Researcher: The target is an MGMT family protein from Hyphomicrobiales: MASEQTERMVRLLAYVARNKATITYGEFAGIVGGMIARGAGQKLTKELAPHCREQGLPPLWALVVNAGTGQSSDPEVTPADLAHCYSFKWKAPQD

The starting minibinder is: QLERLNPYMSLNEQFDYAMELFKEIKKKNPKWSFQQVLKEVKKILPREVKEDGFSDEERGYYDESFSDN

Folding the sequences together gives this model.
């Protein structure tokens, strides 16, 4: 069972993905809550990424970008990860 | 900037409110980009949104770690 924070991360980033957009670490942290912008990368890597792999979700962590560069700070993120997020066929909302 | 909400709202309640704001503002402004809608959501949220401009190392992709408490 995923934490409430992990569920918030997925809900926000799924919405971002459906809008074919990105969101900064600061915006992500502030909206999700319970983390600061500096620690968001760890939450994405340690919590969100395993959850996405377990649930068959696209690589949602790729949508979170540095405000200064406009790019993910995760060196393993690629343009294909973004394309996967944007092309994913989201099912009906849960609950 | 925006102030954090008082203890009457949980993080989940604050998050739900934010997600509803996204939907309502987009519904009222269907031609707006996500970034334009987000700009308005940020103005209404009680929680401070900070950008820090720190390097990848400072964002926790290396040996640095941050507590969420």
């Amino acid at each position: 069972m995923a934490s409430e924070q992990t569920e918030r991360m997925v809900r926000l980033l799924a919405y971002v993905a459906r809008n074919k957009a990105t969101i900064t670490y600061g915006e992500f942290a502030g909206i999700v809550g319970g983390m600061i912008a500096r620690g968001a990368g760890q939450k994405l890597t340690k919590e969100l990424a395993p959850h996405c792999r377990e649930q068959g979700l696209p690589p949602l962590w790729a949508l979170v970008v540095n405000a200064g560069t406009g790019q993910s700070s995760d060196p393993e993120v690629t343009p294909a990860d973004l394309a996967h997020c944007y092309s994913f066929k989201w099912k009906a909302p849960q609950d | 900037q925006l102030e954090r909400l008082n203890p009457y709202m949980s993080l989940n309640e604050q998050f739900d409110y934010a997600m509803e704001l996204f939907k309502e503002i987009k519904k009222k402004n269907p031609k707006w980009s996500f970034q334009q809608v987000l700009k308005e959501v940020k103005k209404i949220l009680p929680r401070e949104v900070k950008e820090d401009g720190f390097s990848d190392e400072e964002r926790g992709y290396y040996d640095e770690s941050f507590s969420d408490n």

Where do they meet?

Modeller: The binder's first two helices cover a helical face of the target, with hydrophobic L12, Y15, V16 and I31 bordered by charged E4, R8, R11 and E27. Its third helix lies near the target's loops. All structures and outcomes here are computed predictions, not assay measurements.

Researcher: Would you keep the binder variant F34L/F54L or drop it?

Modeller: Drop it; predicted binding suffers. L34 still meets the target's Y15, V16 and A21 but no longer reaches N19. L54 loses the phenylalanine's contacts with target R38 and N66, and the pose shifts. Either lost ring could be responsible.

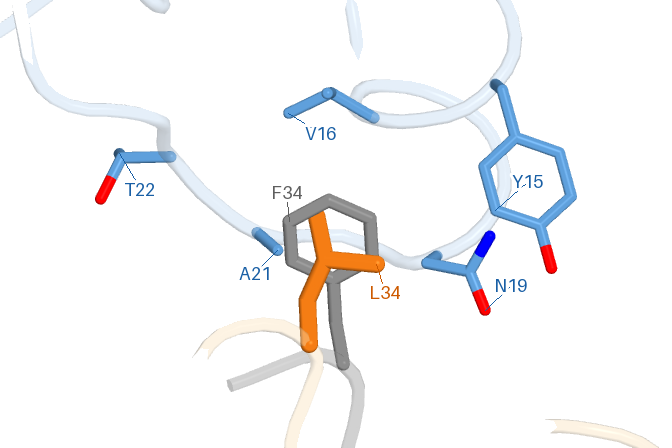
F34L beside target Y15, V16, N19 and A21, with the old side chain gray, the new one orange and target residues blue. Here and below, any dashes link polar atoms that lie close in one sampled model; the description keeps to bonds found in a majority of the models.

Researcher: Does K42A/E64D bring stronger binding than the baseline?

Modeller: No, modelled binding weakens. Alanine gives up K42's packing and salt bridge with target E27, while D64 only grazes target N66 in a shifted pose. The lost charge pair is a plausible cause, though not isolated.

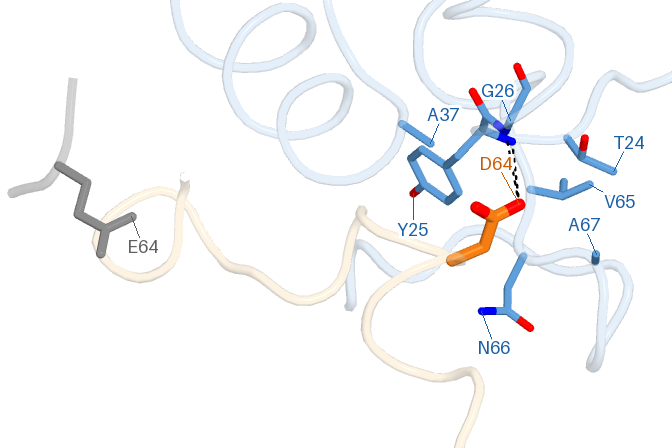
E64D near target T24, Y25 and N66, with the old binder overlaid on the new pose.

Researcher: If the baseline acquires F15Y/D52V, which way does binding move?

Modeller: Downward, the predictions say. F15 nestles among the target's R8, R11, L12, I31 and V32. Tyrosine adds a hydrogen bond to L12's backbone but loses V32, and the pose shifts. Position 52 only skims the target before and after.

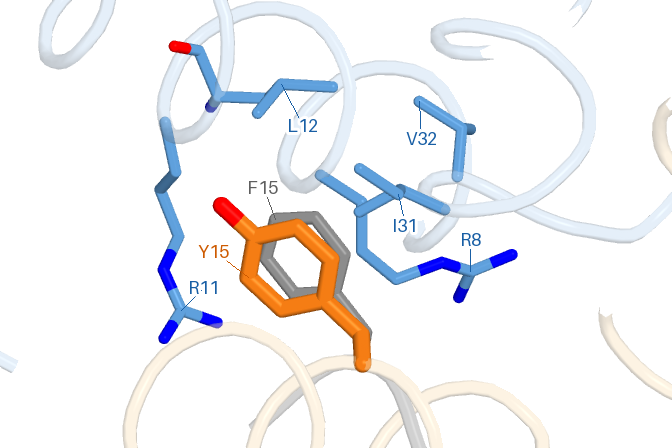
F15Y among target R8, R11, L12, I31 and V32.

Researcher: After Q14R, does the binder attach better?

Modeller: Yes, it is predicted to, and this becomes the baseline. Q14 has no lasting contact, whereas the longer arginine hydrogen-bonds to the backbone of target G30 and I31. Carbonyls near a helix end suit its positive charge, but the pose is also different, so those bonds may not be the whole explanation.

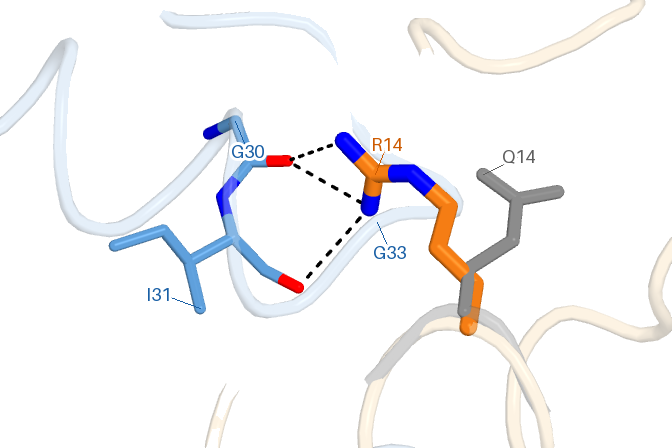
Q14R beside target G30, I31 and G33.

Researcher: Would swapping the baseline for F34L/Y62H improve our hit?

Modeller: No, it is a predicted setback. L34 again falls short of target N19, and position 62 makes no stable contact either way. The pose shifts, breaking binder K42's salt bridge to target E27. F34L is the common suspect in two losses, but never appears alone.

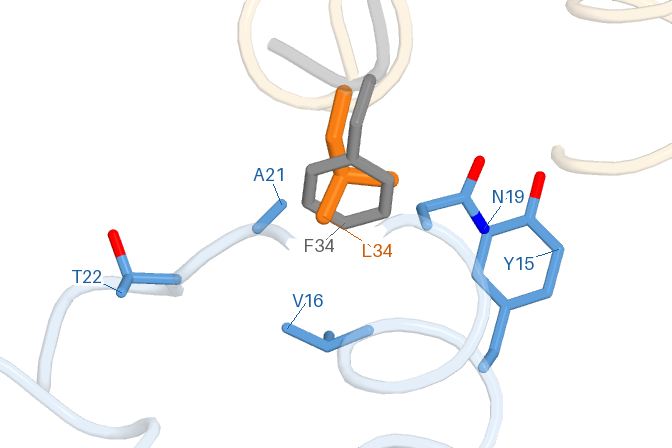
F34L against target Y15, V16, N19 and A21.

Researcher: Keep L38D or drop it?

Modeller: Drop it; computed binding falls. L38 rests against the target's I23 and E27. Aspartate loses I23 and puts a negative charge next to E27, so repulsion and poorer hydrophobic cover probably both contribute. Binder Q35 also loses its bond to target T22.

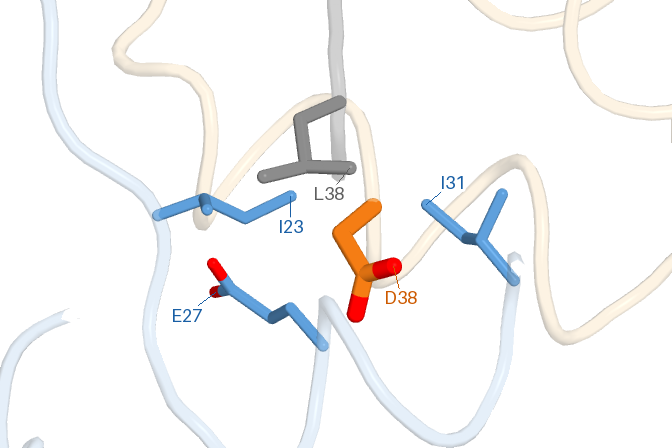
L38D near target I23, E27 and I31.

Researcher: Does F15Y alone strengthen binding?

Modeller: No, predicted binding weakens sharply. Tyrosine retains the phenylalanine's neighbours and adds hydrogen bonds to the backbone of target R8 and L12, so the contacts don't explain the drop. Perhaps a polar group is costly to bury in this snug, largely greasy pocket.

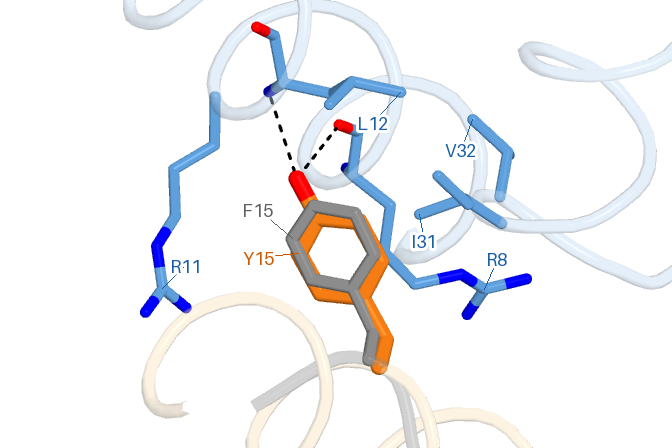
F15Y surrounded by target R8, R11, L12, I31 and V32.

Researcher: Which way would G60E/D68Q move binding?

Modeller: Probably nowhere; the prediction stays flat, and the baseline stands. Position 60 brushes target G26 either way, and Q68 gives up only faint contacts with target R38 and N66. The pose shifts, but these residues seem to have little to lose.

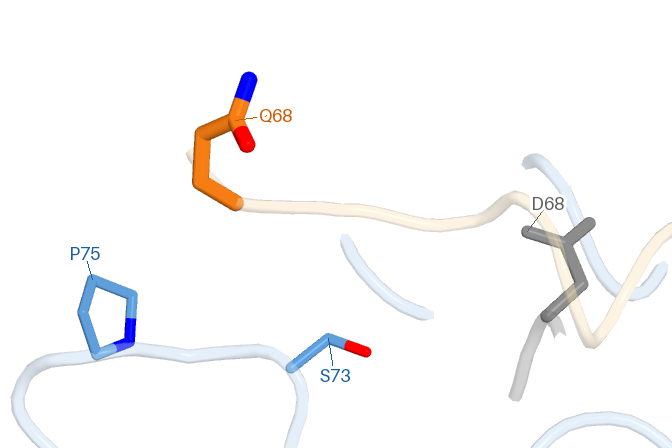
D68Q near target S73 and P75, with the old binder overlaid on the new pose.

Researcher: Does the binder attach better with P46L/D52N?

Modeller: Yes, in the model, and both mutations carry forward. Neither position holds the target before or after, so the effect looks indirect; replacing a helical proline may let the binder settle differently. In the shifted pose, binder Y61 bonds to target M35's backbone, and Y61 and E64 meet target I36. Binder R14 loses its hydrogen bonds.

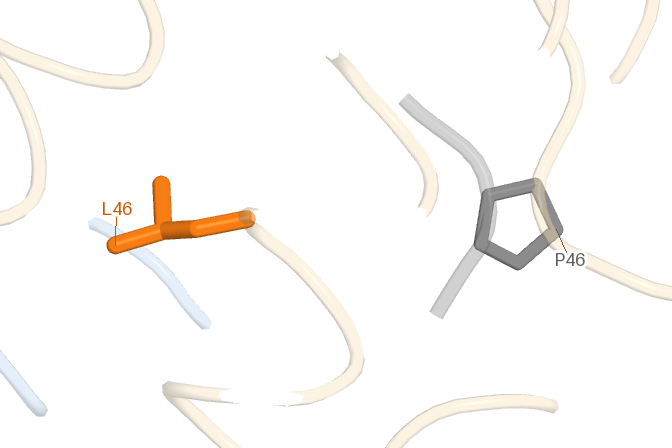
P46L, with the old binder overlaid on the new pose and no target residue close enough to draw.

Researcher: Would switching to R14Q/G60K be an improvement?

Modeller: No, it is a lateral change in predicted binding, so R14 stays. Neither position engages the target, before or after. The arginine that helped earlier appears dispensable in this pose.

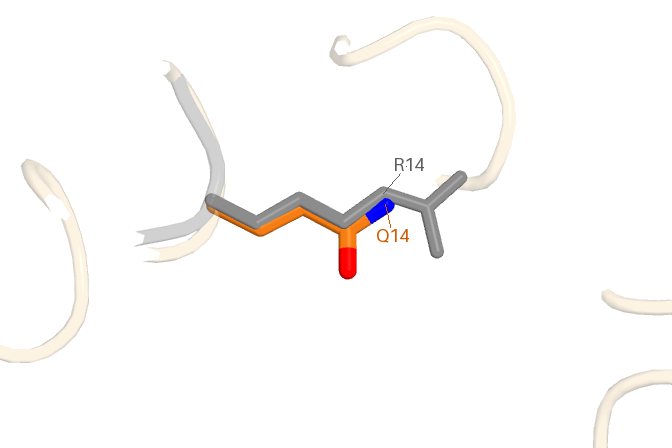
R14Q, with no target residue close enough to draw.

Researcher: Is L11E/E64F one to keep or drop?

Modeller: Either way; predicted binding hardly moves, and the baseline stays. E11 turns a glancing contact with target R8 into a salt bridge, and F64 leaves target I36 for E27 and G30. The shifted pose restores binder K42's salt bridge but loses bonds to the backbone of target M35 and A37. Gains and losses may cancel.

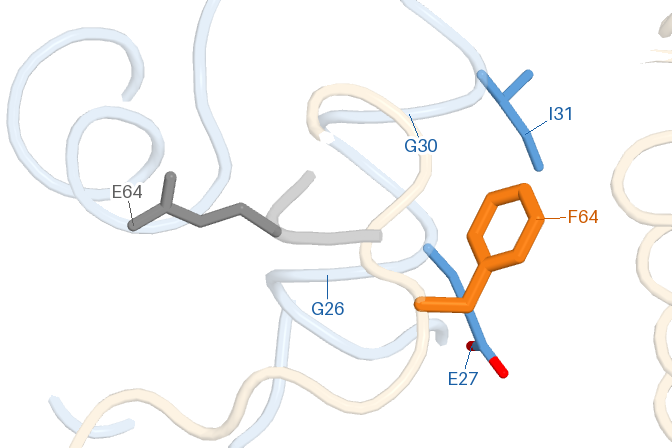
E64F near target E27, G30 and I31, with the old binder overlaid on the new pose.

Researcher: Does F22Y/F34W give stronger binding?

Modeller: No, modelled binding matches the baseline. Y22 leans on target Y15 just as F22 does. W34 preserves the ring's contacts, including target N19, and bonds to target T22's backbone, while binder Q35 loses its own bond there. A larger aromatic seems to fit.

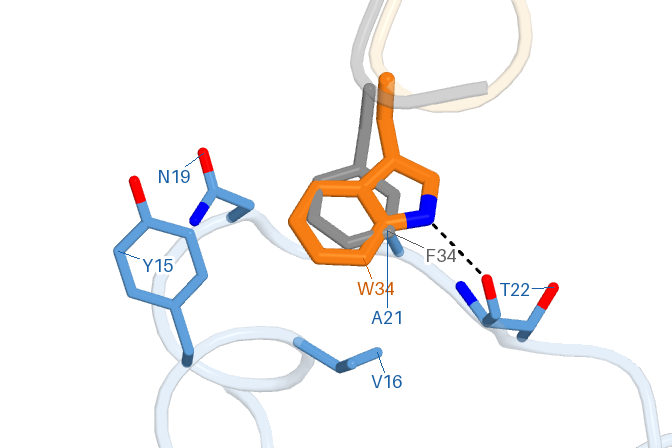
F34W beside target Y15, V16, N19, A21 and T22.

Researcher: Where would Y61F/D68Q take binding?

Modeller: Upward, by prediction, making this the baseline. Without the hydroxyl, F61 loses the bond to target M35 but lies against G30 as well as I36, a surface suited to a nonpolar ring. Q68 gives up D68's bonds to target T24 and G26 and only brushes A67. Binder K42 regains target E27. Neither mutation can take sole credit.

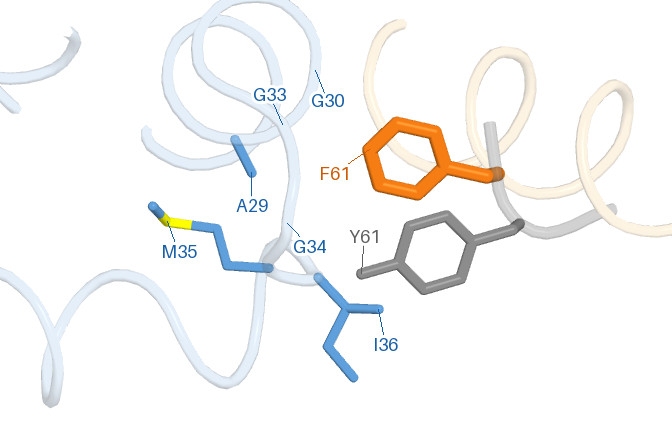
Y61F beside target G30, M35 and I36.

Researcher: Does D16E/F22Y make the binder attach better?

Modeller: No, predicted attachment is about as before. Glutamate maintains D16's salt bridge with target R11, suggesting that charge matters more than length. Y22 holds target Y15 but loses I31. The baseline is unchanged.

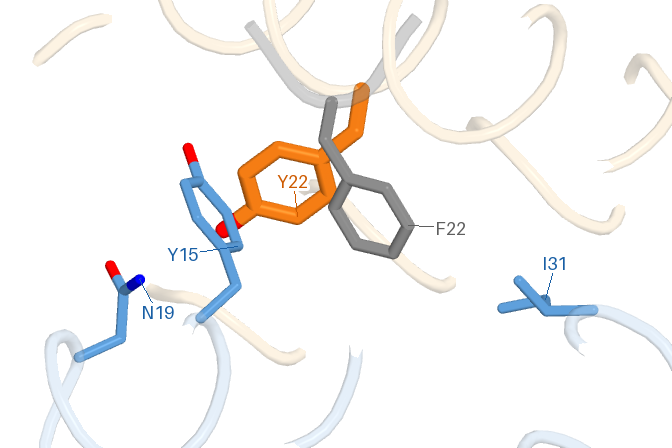
F22Y near target Y15, N19 and I31.

Researcher: Would L11Q/N12S improve our hit?

Modeller: No, the model makes it a sideways step, not carried forward. Q11 trades contact with target G33 for a hydrogen bond to R8. S12 packs less than asparagine but still bonds to target E4 and R8, so this polar edge appears forgiving.

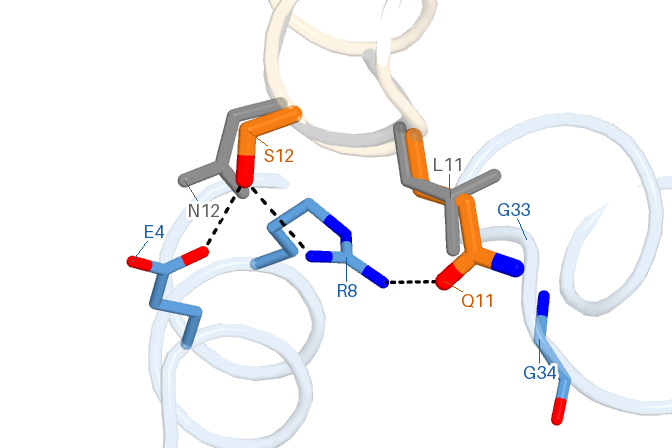
L11Q/N12S near target E4, R8 and G33.

Researcher: Would you keep or drop F15W/S65T?

Modeller: Drop it; predicted binding suffers badly. Tryptophan bonds to target R8's backbone but loses V32, and binder M19 and F22 lose target L12 and I31 respectively. T65 firms up a light contact with target G26. Given F15Y, I suspect the bulkier, more polar ring, though it isn't isolated here.

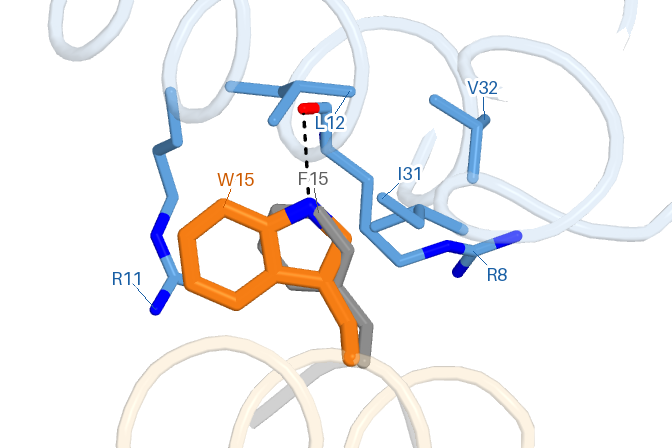
F15W among target R8, R11, L12, I31 and V32.

Researcher: Does Q68R produce stronger binding?

Modeller: No, computed binding is level with the baseline, so Q68 stays. Both side chains merely graze target A67, and the added charge finds no partner.

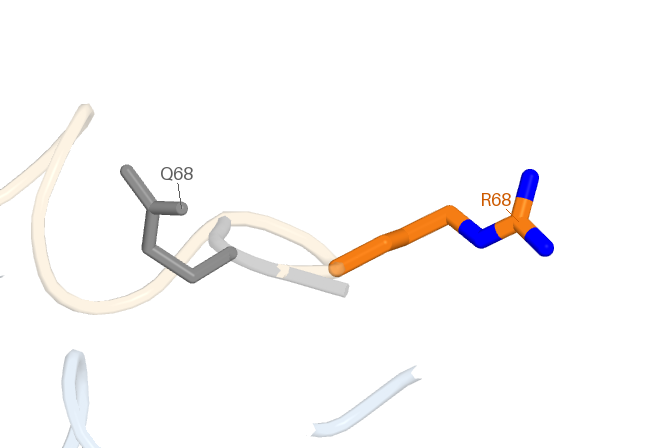
Q68R, with the old binder overlaid on the new pose and no target residue close enough to draw.

Researcher: If the baseline gains M19W/K42Y, which direction does binding go?

Modeller: Steeply downward, in the prediction. W19 adds target R11 to methionine's contacts with L12 and Y15. Y42 reaches target G26 but forfeits the E27 salt bridge. The pose shifts, and binder F15 and F22 lose target V32 and I31 respectively. Crowding, lost charge or both could be to blame.

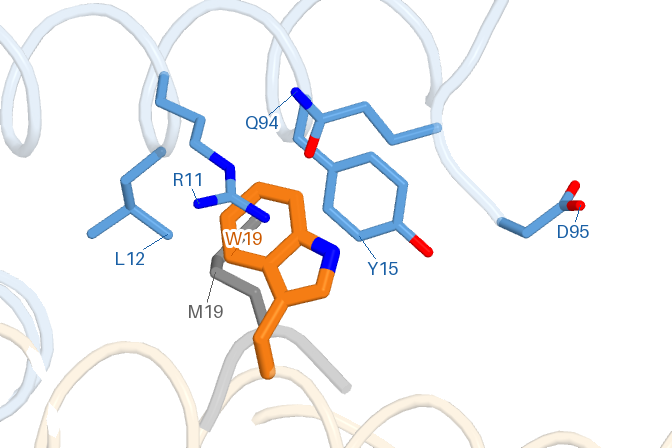
M19W beside target R11, L12 and Y15.

Researcher: After F22H/L38M, does the binder attach better?

Modeller: No, it is expected to attach much as before, leaving the baseline in place. H22 retains target Y15 and hydrogen-bonds to it, but loses I31. M38, hydrophobic like leucine, covers target I23 and E27 and picks up I31, possibly compensating.

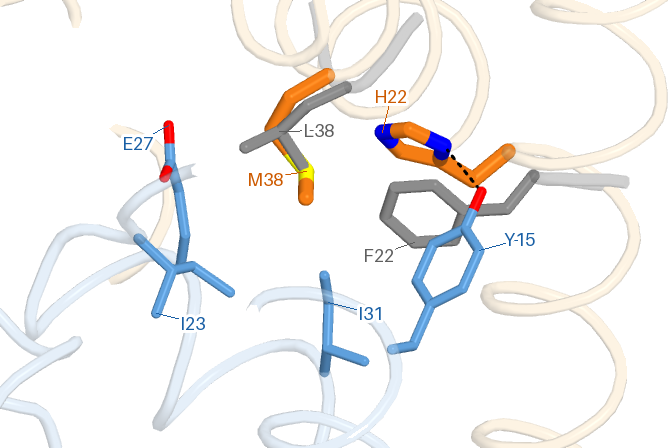
F22H/L38M near target Y15, I23, E27 and I31.

Researcher: Which design comes out best overall?

Modeller: The one carrying Q14R/P46L/D52N/Y61F/D68Q, with a confidently modelled interface and far better predicted binding than the start: QLERLNPYMSLNERFDYAMELFKEIKKKNPKWSFQQVLKEVKKILLREVKENGFSDEERGFYDESFSQN

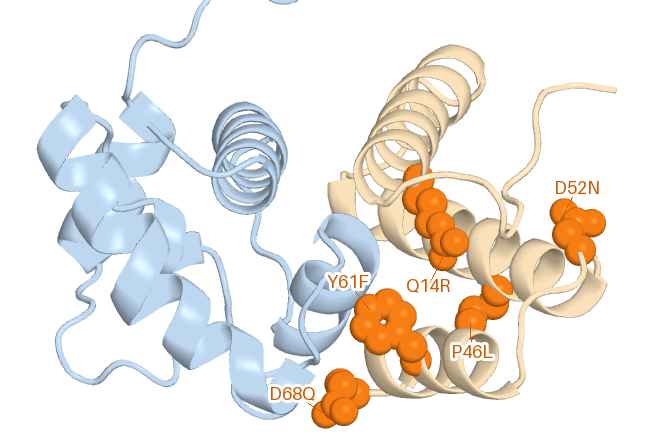
The final complex, with the target pale blue, the binder pale orange and side chains that differ from the start as orange spheres.

Researcher: So what does this target want from a binder?

Modeller: The predictions favor a hydrophobic centre: phenylalanine at binder position 15 against target L12, I31 and V32, and methionine at 19 against L12 and Y15. Position 34 suits phenylalanine or tryptophan reaching target N19, and 38 suits leucine or methionine over target I23. Position 22 accepts several rings against target Y15. In the best design, binder F61 and F66 extend this cover around target G30.

At the rim, they favor an acid at binder 16 for target R11, lysine at 42 for target E27, and a small hydrogen-bonding residue at 12 for target E4 and R8. They argue most clearly against tyrosine at 15 and aspartate at 38. Tryptophan at 15 or 19, leucine at 34 and replacing K42 also look risky, though those appear only in paired mutations. Extra hydrogen bonds are no guarantee of better predicted binding; a well-fitting nonpolar core seems to matter more.